User: The target is the 30S ribosome-binding factor RbfA from an unclassified Spiroplasma.

Target sequence: MVNVKFQRLQTTIQRLLTNILQKEIKDENEVLQKLIITEVKLNNDRTIAKVYYDSLVFQEQKPIIELAIKQNLWLIRKKLGQQLTIYKVPQLIFVYDQSLSESRKIEDILNKIKKDSSNF

Starting minibinder: SMSLPELIQEILRLIKELLEVMKSVSPSTRAIFERMLGLVARKFQEVNDFAMAYQQGLGDEDDFRLIIFMSEIIIKWLRMLIEEARAYARAEQ

Folding the sequences together gives this model.
């Protein structure tokens, strides 16, 4: 049975990191703002967080993304630690998400959202 | 400041705009933008599911603020992609 508190912590870290990358790091060329975090996986003792990501860049720009992560990793972790309610801040390992691209059609996603939003 | 329904409608409008601009780029460029739009669309689906759960009472005011924030990020991403796609369309003419 999956631990619900463990999953919520992973989701919380994902949300906080998204905010940090969008608003709290001023990197050259605004490269970190193009990251999309797809998943966060904590190890069992919560000392390491694997941060799976993709990016809104062309292939030739991917080394620039990797460099920007490396250059800002200390600051990203520092900002995460300031925003967590736990005492221990995990080490962050950013991992490019190599999972197979979903063949899920964009139109199917949009149709569901349009249907859902009509109920607001 | 936009309400959540207005944010959702703006996101849908921007996706439509991006799809239209993508008709003007080369097939190889279009495939790249389709991949990137797929990433954004998946994130949009996550936000929408979160919003639906919130509407059904499964969240608090902090969750609502996060839904708004994530929706605004999606708008920012889509506007960036539209600008880039337009630049490619002009360059490939």
């Amino acid at each position: 049975m999956v631990n619900v508190k463990f999953q919520r912590l992973q989701t919380t870290i994902q949300r906080l990191l998204t905010n940090i990358l969008q608003k709290e790091i001023k990197d050259e060329n605004e490269v970190l703002q193009k990251l999309i975090i797809t998943e966060v996986k904590l190890n069992n003792d919560r000392t390491i967080a694997k941060v799976y990501y993709d990016s809104l860049v062309f292939q030739e720009q991917k080394p620039i993304i990797e460099l920007a992560i490396k250059q800002n990793l200390w600051l990203i972790r520092k900002k995460l630690g300031q925003q967590l309610t736990i005492y221990k801040v995990p080490q962050l390992i950013f991992v490019y998400d190599q999972s197979l691209s979903e063949s899920r059609k964009i139109e199917d996603i949009l149709n569901k959202i349009k249907k859902d939003s009509s109920n607001f | 400041s936009m309400s959540l329904p207005e944010l959702i409608q703006e996101i849908l409008r921007l996706i439509k705009e991006l799809l239209e601009v993508m008709k003007s780029v080369s097939p190889s460029t279009r495939a790249i933008f389709e991949r990137m739009l797929g990433l954004v669309a998946r994130k949009f689906q996550e936000v929408n599911d979160f919003a639906m759960a919130y509407q059904q009472g499964l969240g608090d005011e902090d969750d609502f603020r996060l839904i708004i924030f994530m929706s605004e990020i999606i708008i920012k991403w889509l506007r960036m992609l539209i600008e880039e796609a337009r630049a490619y369309a002009r360059a490939e003419q």

None of these binders has been made or assayed, so all structures and binding effects are predictions. What does swapping the binder's M to K at position 52 do?

Model: Predicted binding is essentially unchanged. On the binder's second helix, M52 rests against target D116 and F120. Lysine forms a salt bridge with D116 but gives up F120, which may be an even trade. The starting design remains the running best.

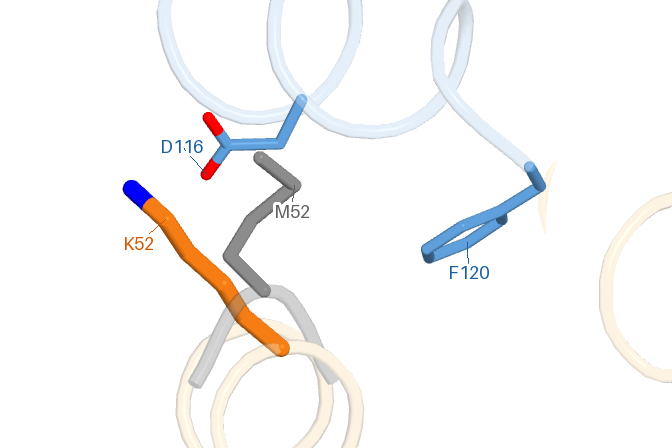
M to K at position 52, with the old side chain gray, the new one orange, and target D116 and F120 blue. These views use one predicted model apiece and draw its polar contacts as dashes; the discussion ignores those that don't recur across predictions.

User: What about N to L at position 48?

Model: This swap improves predicted binding and is carried forward. N48, on the second helix, touches target I113 and hydrogen-bonds to D116. Leucine loses that bond but keeps I113 and reaches F120, so a nonpolar side chain probably suits this greasy patch better. Nearby contacts also shift, and binder D49 loses its salt bridge to target K112.

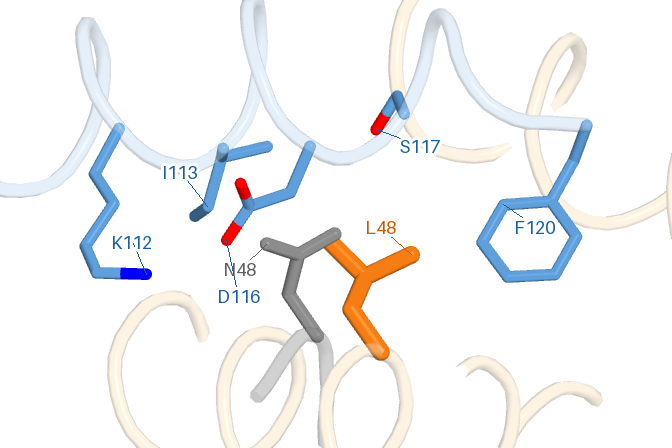
N to L at position 48, with target I113, D116 and F120.

User: And A to G at position 41?

Model: Predicted binding stays about the same, so alanine is retained. From the second helix, A41 only grazes target I106, I109, L110 and I113. Glycine still grazes I109 and I113, suggesting that the methyl group contributes little.

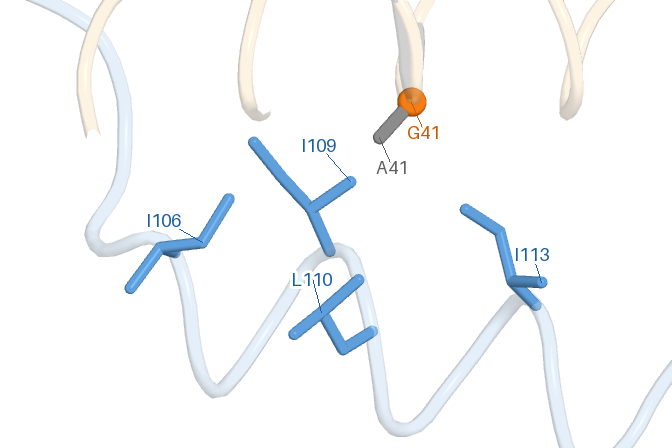
A to G at position 41, with target I106, I109, L110 and I113.

User: How does L to Q at position 19 fare?

Model: It leaves predicted binding unchanged, and L19 stays. Either side chain merely brushes target L110 from the first helix, which may be why a polar one is tolerated.

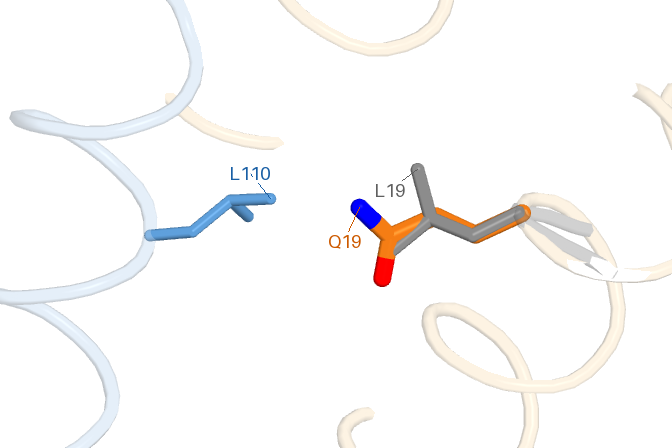
L to Q at position 19, beside target L110.

User: What if a mutant combines L to W at position 48 with M to Q at position 80?

Model: Predicted binding is greatly reduced, and neither swap is kept. W48 retains target I113 and F120 and adds D116 and S117, but binder I8 and L12 lose S117, perhaps displaced by the large ring. On the third helix, M80 lies against target K34 and L56, whereas glutamine finds no lasting contact. Crowding, lost packing or both could be responsible.

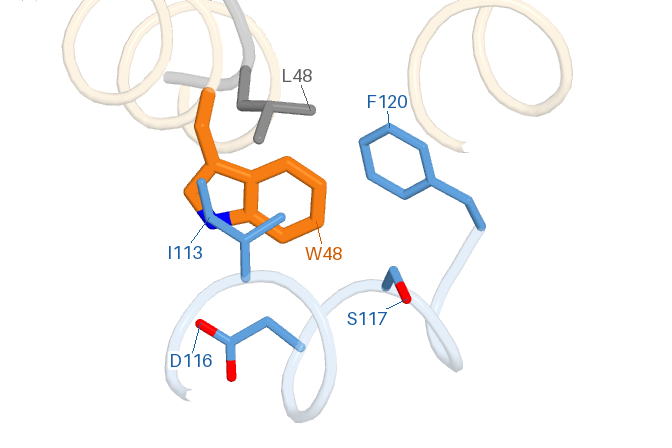
L to W at position 48, with target I113, D116, S117 and F120.

User: What does M to K at position 52 do with L48 in place?

Model: Again, predicted binding is unchanged. Methionine's contacts with target D116 and F120 give way to a glancing touch on F120, this time without a salt bridge. Close packing here seems dispensable, and the running best keeps M52.

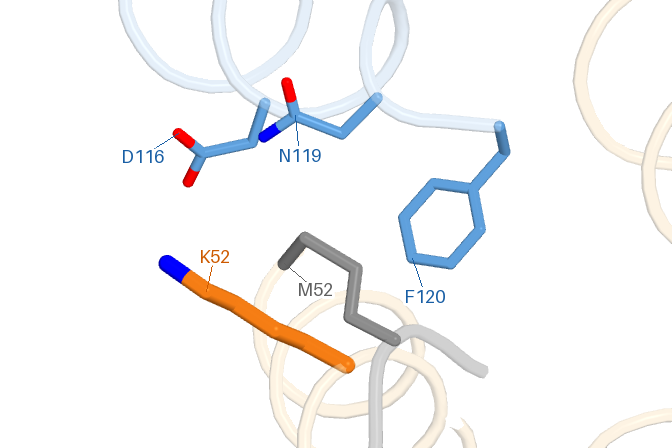
M to K at position 52, with target D116, N119 and F120.

User: How about L to F at position 39 plus I to Q at position 73?

Model: The pair sharply reduces predicted binding and is dropped. On the second helix, L39 sits against target D54 and L56, while phenylalanine meets I36 and L100 instead. On the third, position 73 moves from target Q22 to T18. Binder F33 and M36 also lose target F58, so a loosened grip on that loop may explain the drop, though neither swap can be singled out.

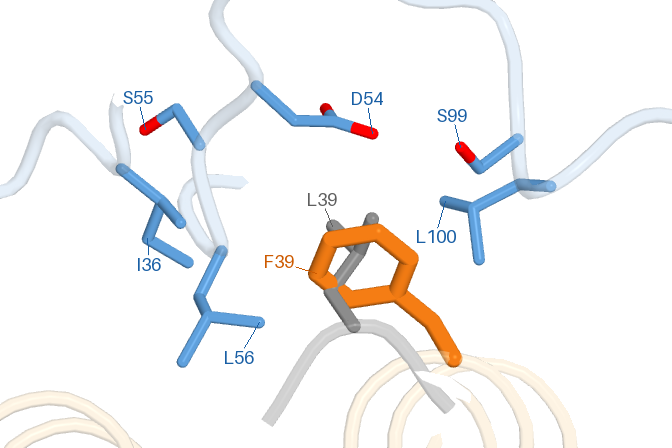
L to F at position 39, with target I36, D54, L56 and L100.

User: And M to V at position 52 with F to E at position 69?

Model: There is a large reduction in predicted binding, so the running best stands. Valine keeps target F120 but loses D116. F69, on the third helix, covers target N19, Q22 and K23, while glutamate forms a salt bridge with R15 instead. The binder's first helix also loses contacts with target S117 and F120. The new charge may pull the binder into a poorer position, but its effect cannot be separated from valine's.

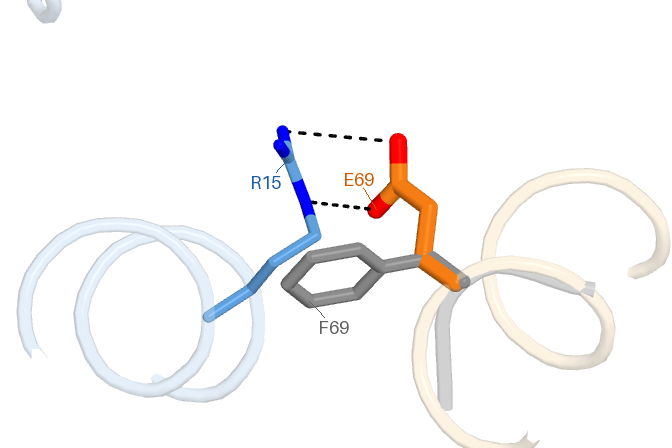
F to E at position 69, with target R15 and the old binder overlaid on the new pose.

User: What happens with M to W at position 36?

Model: Predicted binding holds level, and M36 remains. Both side chains reach from the second helix to target L56, V57 and F58. This hydrophobic loop appears to accept the larger ring without rewarding it, and binder F33 loses its contact with target F58.

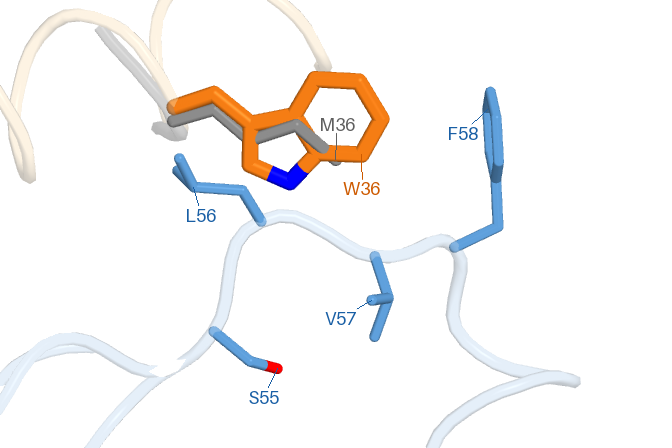
M to W at position 36, with target L56, V57 and F58.

User: What about L to F at position 66?

Model: Predicted binding is improved, making this mutant the running best. Both residues lie against target R15 from the third helix, but with phenylalanine, binder D63 also gains a salt bridge to R15. An aromatic face can stack on arginine's flat, charged group and may help position it for that pairing.

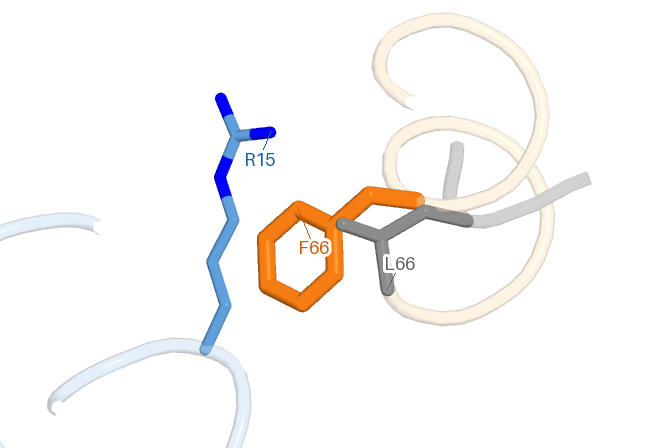
L to F at position 66, beside target R15.

User: How does I to E at position 32 with F to E at position 50 turn out?

Model: Together they improve predicted binding, and both second-helix swaps join the running best. E32 keeps isoleucine's contact with target F58 and adds Q59, including a hydrogen bond to its backbone. E50 replaces phenylalanine's packing against target R15 with a salt bridge. Binder R35 also gains a hydrogen bond to the backbone of target V57. Each glutamate finds a suitable polar partner, so either or both may help.

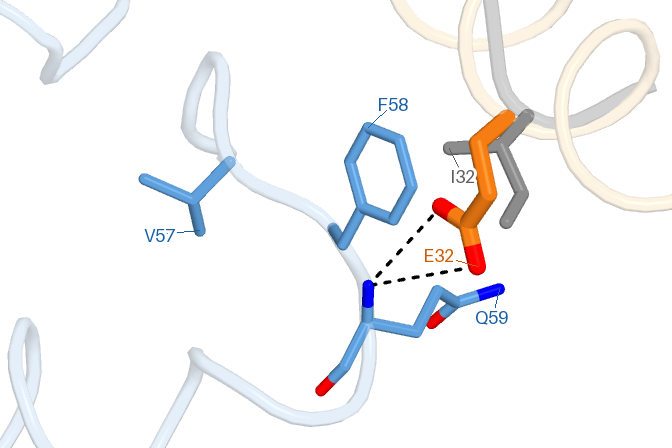
I to E at position 32, with target V57, F58 and Q59.

User: And E to M at position 34?

Model: No real change in predicted binding follows, so E34 stays. On the second helix, glutamate hardly reaches target I106, while methionine settles against it. That added hydrophobic contact apparently counts for little.

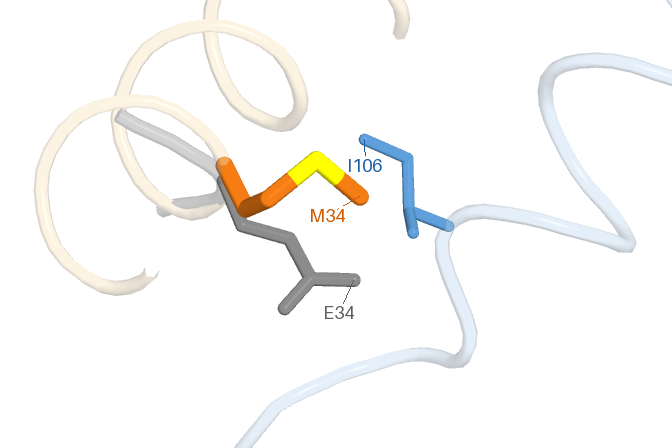
E to M at position 34, beside target I106.

User: What about M to F at position 36 with F to Q at position 69?

Model: Predicted binding is about the same, and neither is adopted. F36 covers target L56, V57 and F58 as methionine does. Q69 exchanges the ring's contacts with target N19, Q22 and K23 for a hydrogen bond to N19, which may offset the lost packing.

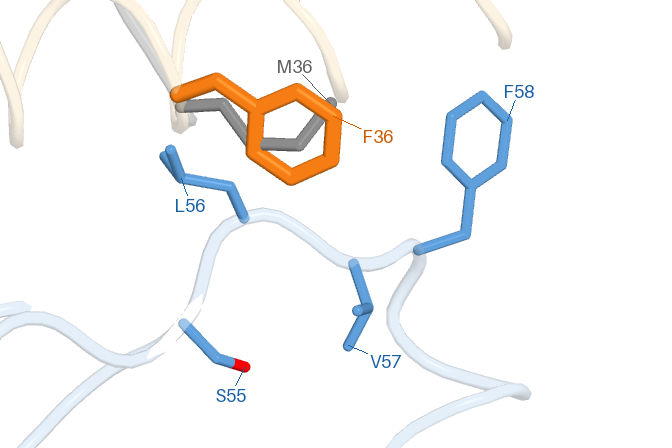
M to F at position 36, with target L56, V57 and F58.

User: What does F to I at position 69 do?

Model: It leaves predicted binding unchanged, and F69 is retained. Isoleucine loses target Q22 and only skims N19 and K23, while binder F66 picks up target T18. The ring at position 69 therefore looks dispensable.

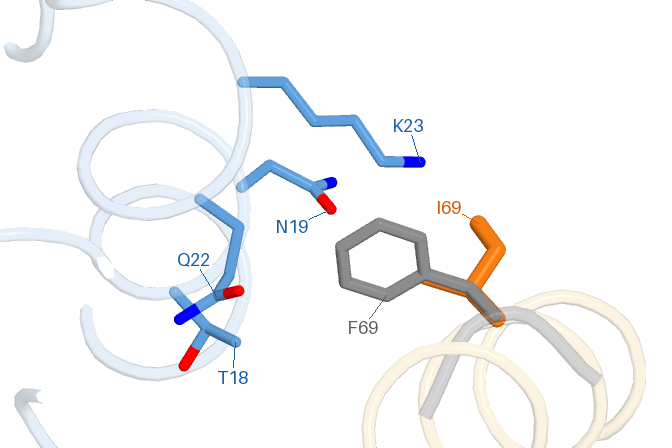
F to I at position 69, with target T18, N19, Q22 and K23.

User: How about E to A at position 34?

Model: Predicted binding is unaffected, and the swap is set aside. Alanine loses even glutamate's faint touch on target I106. Together with the methionine result, this suggests a peripheral position.

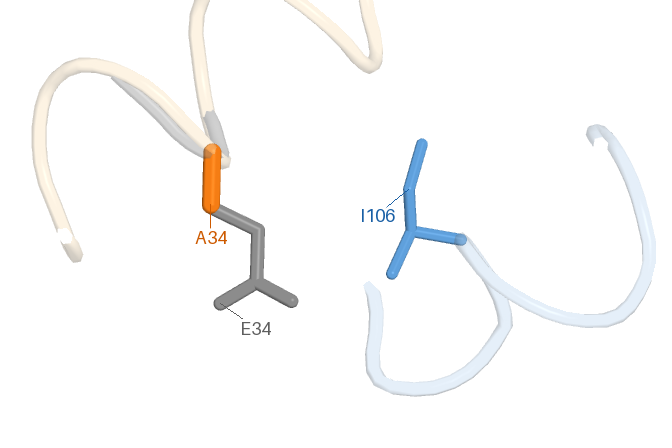
E to A at position 34, near target I106.

User: And F to W at position 44?

Model: This mutant matches the running best in predicted binding, so F44 stays. Either ring meets target I113 from the second helix. Binder K43 gains target I36, while binder P5 and L48 lose target F120, shifts that may cancel.

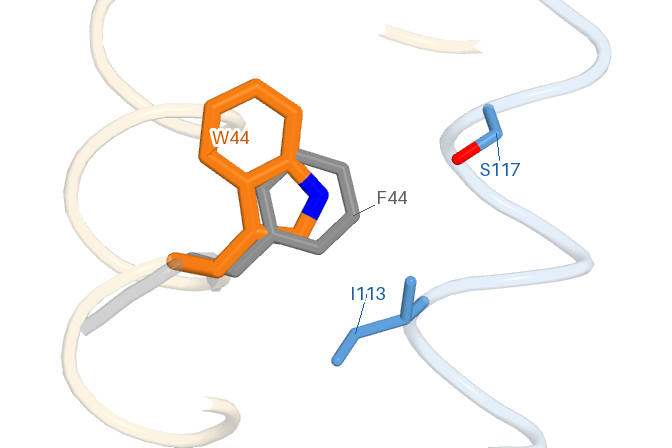
F to W at position 44, with target I113 and S117.

User: What happens with R to T at position 35?

Model: Predicted binding is unchanged, and R35 is kept. From the second helix, arginine forms a salt bridge with target D54, hydrogen-bonds to the S55 and V57 backbone, and touches Q59. Threonine holds none of these, although binder R42 gains a hydrogen bond to target S103. The contacts do not explain why so much loss costs so little.

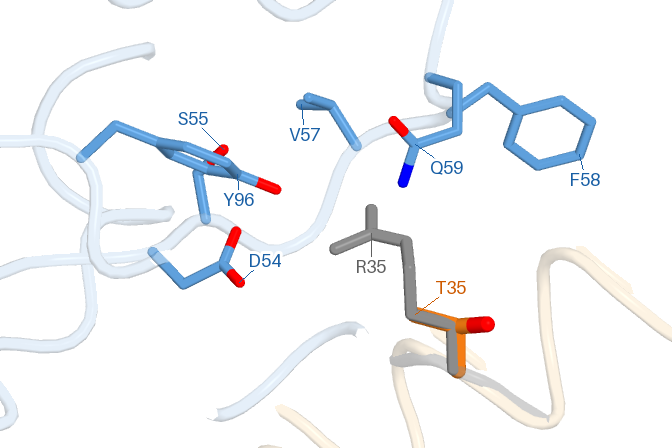
R to T at position 35, with target D54, S55, V57 and Q59.

User: What about L to A at position 12?

Model: The swap makes little difference to predicted binding and is not kept. Shortening this first-helix residue removes its contact with target S117, but binder Q9 and L48 both engage that serine, possibly compensating.

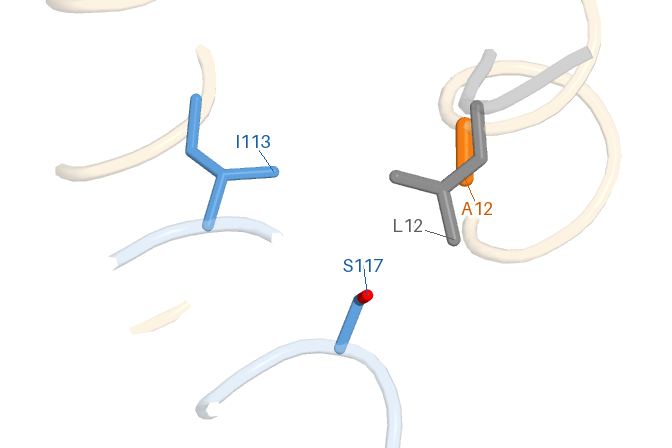
L to A at position 12, with target I113 and S117.

User: And L to M at position 12 with R to F at position 35?

Model: Predicted binding remains level, leaving the running best in place. M12 keeps target S117 and adds I113 and K114. F35 trades arginine's salt bridge and hydrogen bonds for packing against target D54 and L100. Both positions seem tolerant of quite different side chains.

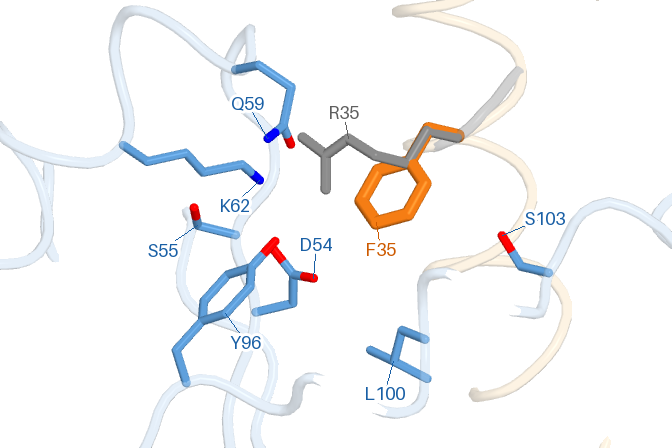
R to F at position 35, with target D54, S55, Q59 and L100.

User: Which design is best overall?

Model: It carries I to E at position 32, N to L at position 48, F to E at position 50 and L to F at position 66. Its predicted binding is greatly improved over the start, and its interface is modelled with confidence.

Final sequence: SMSLPELIQEILRLIKELLEVMKSVSPSTRAEFERMLGLVARKFQEVLDEAMAYQQGLGDEDDFRFIIFMSEIIIKWLRMLIEEARAYARAEQ

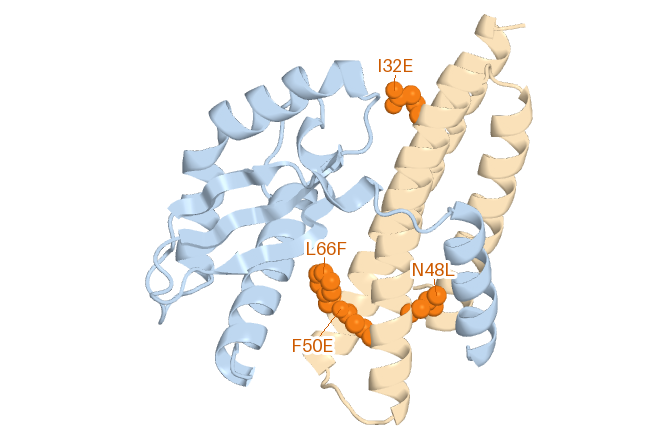
The final complex, with the target pale blue, the binder pale orange, and side chains that differ from the start as orange spheres.

User: What does this target want from a binder?

Model: The predictions favor a medium-sized hydrophobic residue at binder position 48, against target I113 and F120. Around target R15, they favor an aromatic ring at binder position 66 with acidic partners nearby. Glutamates at positions 50 and 32 are favored as a pair, meeting target R15 and the Q59 backbone respectively.

The target's L56 to F58 loop accepts methionine or an aromatic residue at binder position 36, and target I113 accepts phenylalanine or tryptophan at position 44. Binder positions 12, 19, 34, 35 and 41 tolerate substitution without predicted gain.

The combinations to avoid in the binder are W48 with Q80, F39 with Q73, and V52 with E69. Since the individual effects are unresolved, the predictions favor keeping nonpolar L39, L48, I73 and M80, and leaving position 69 uncharged.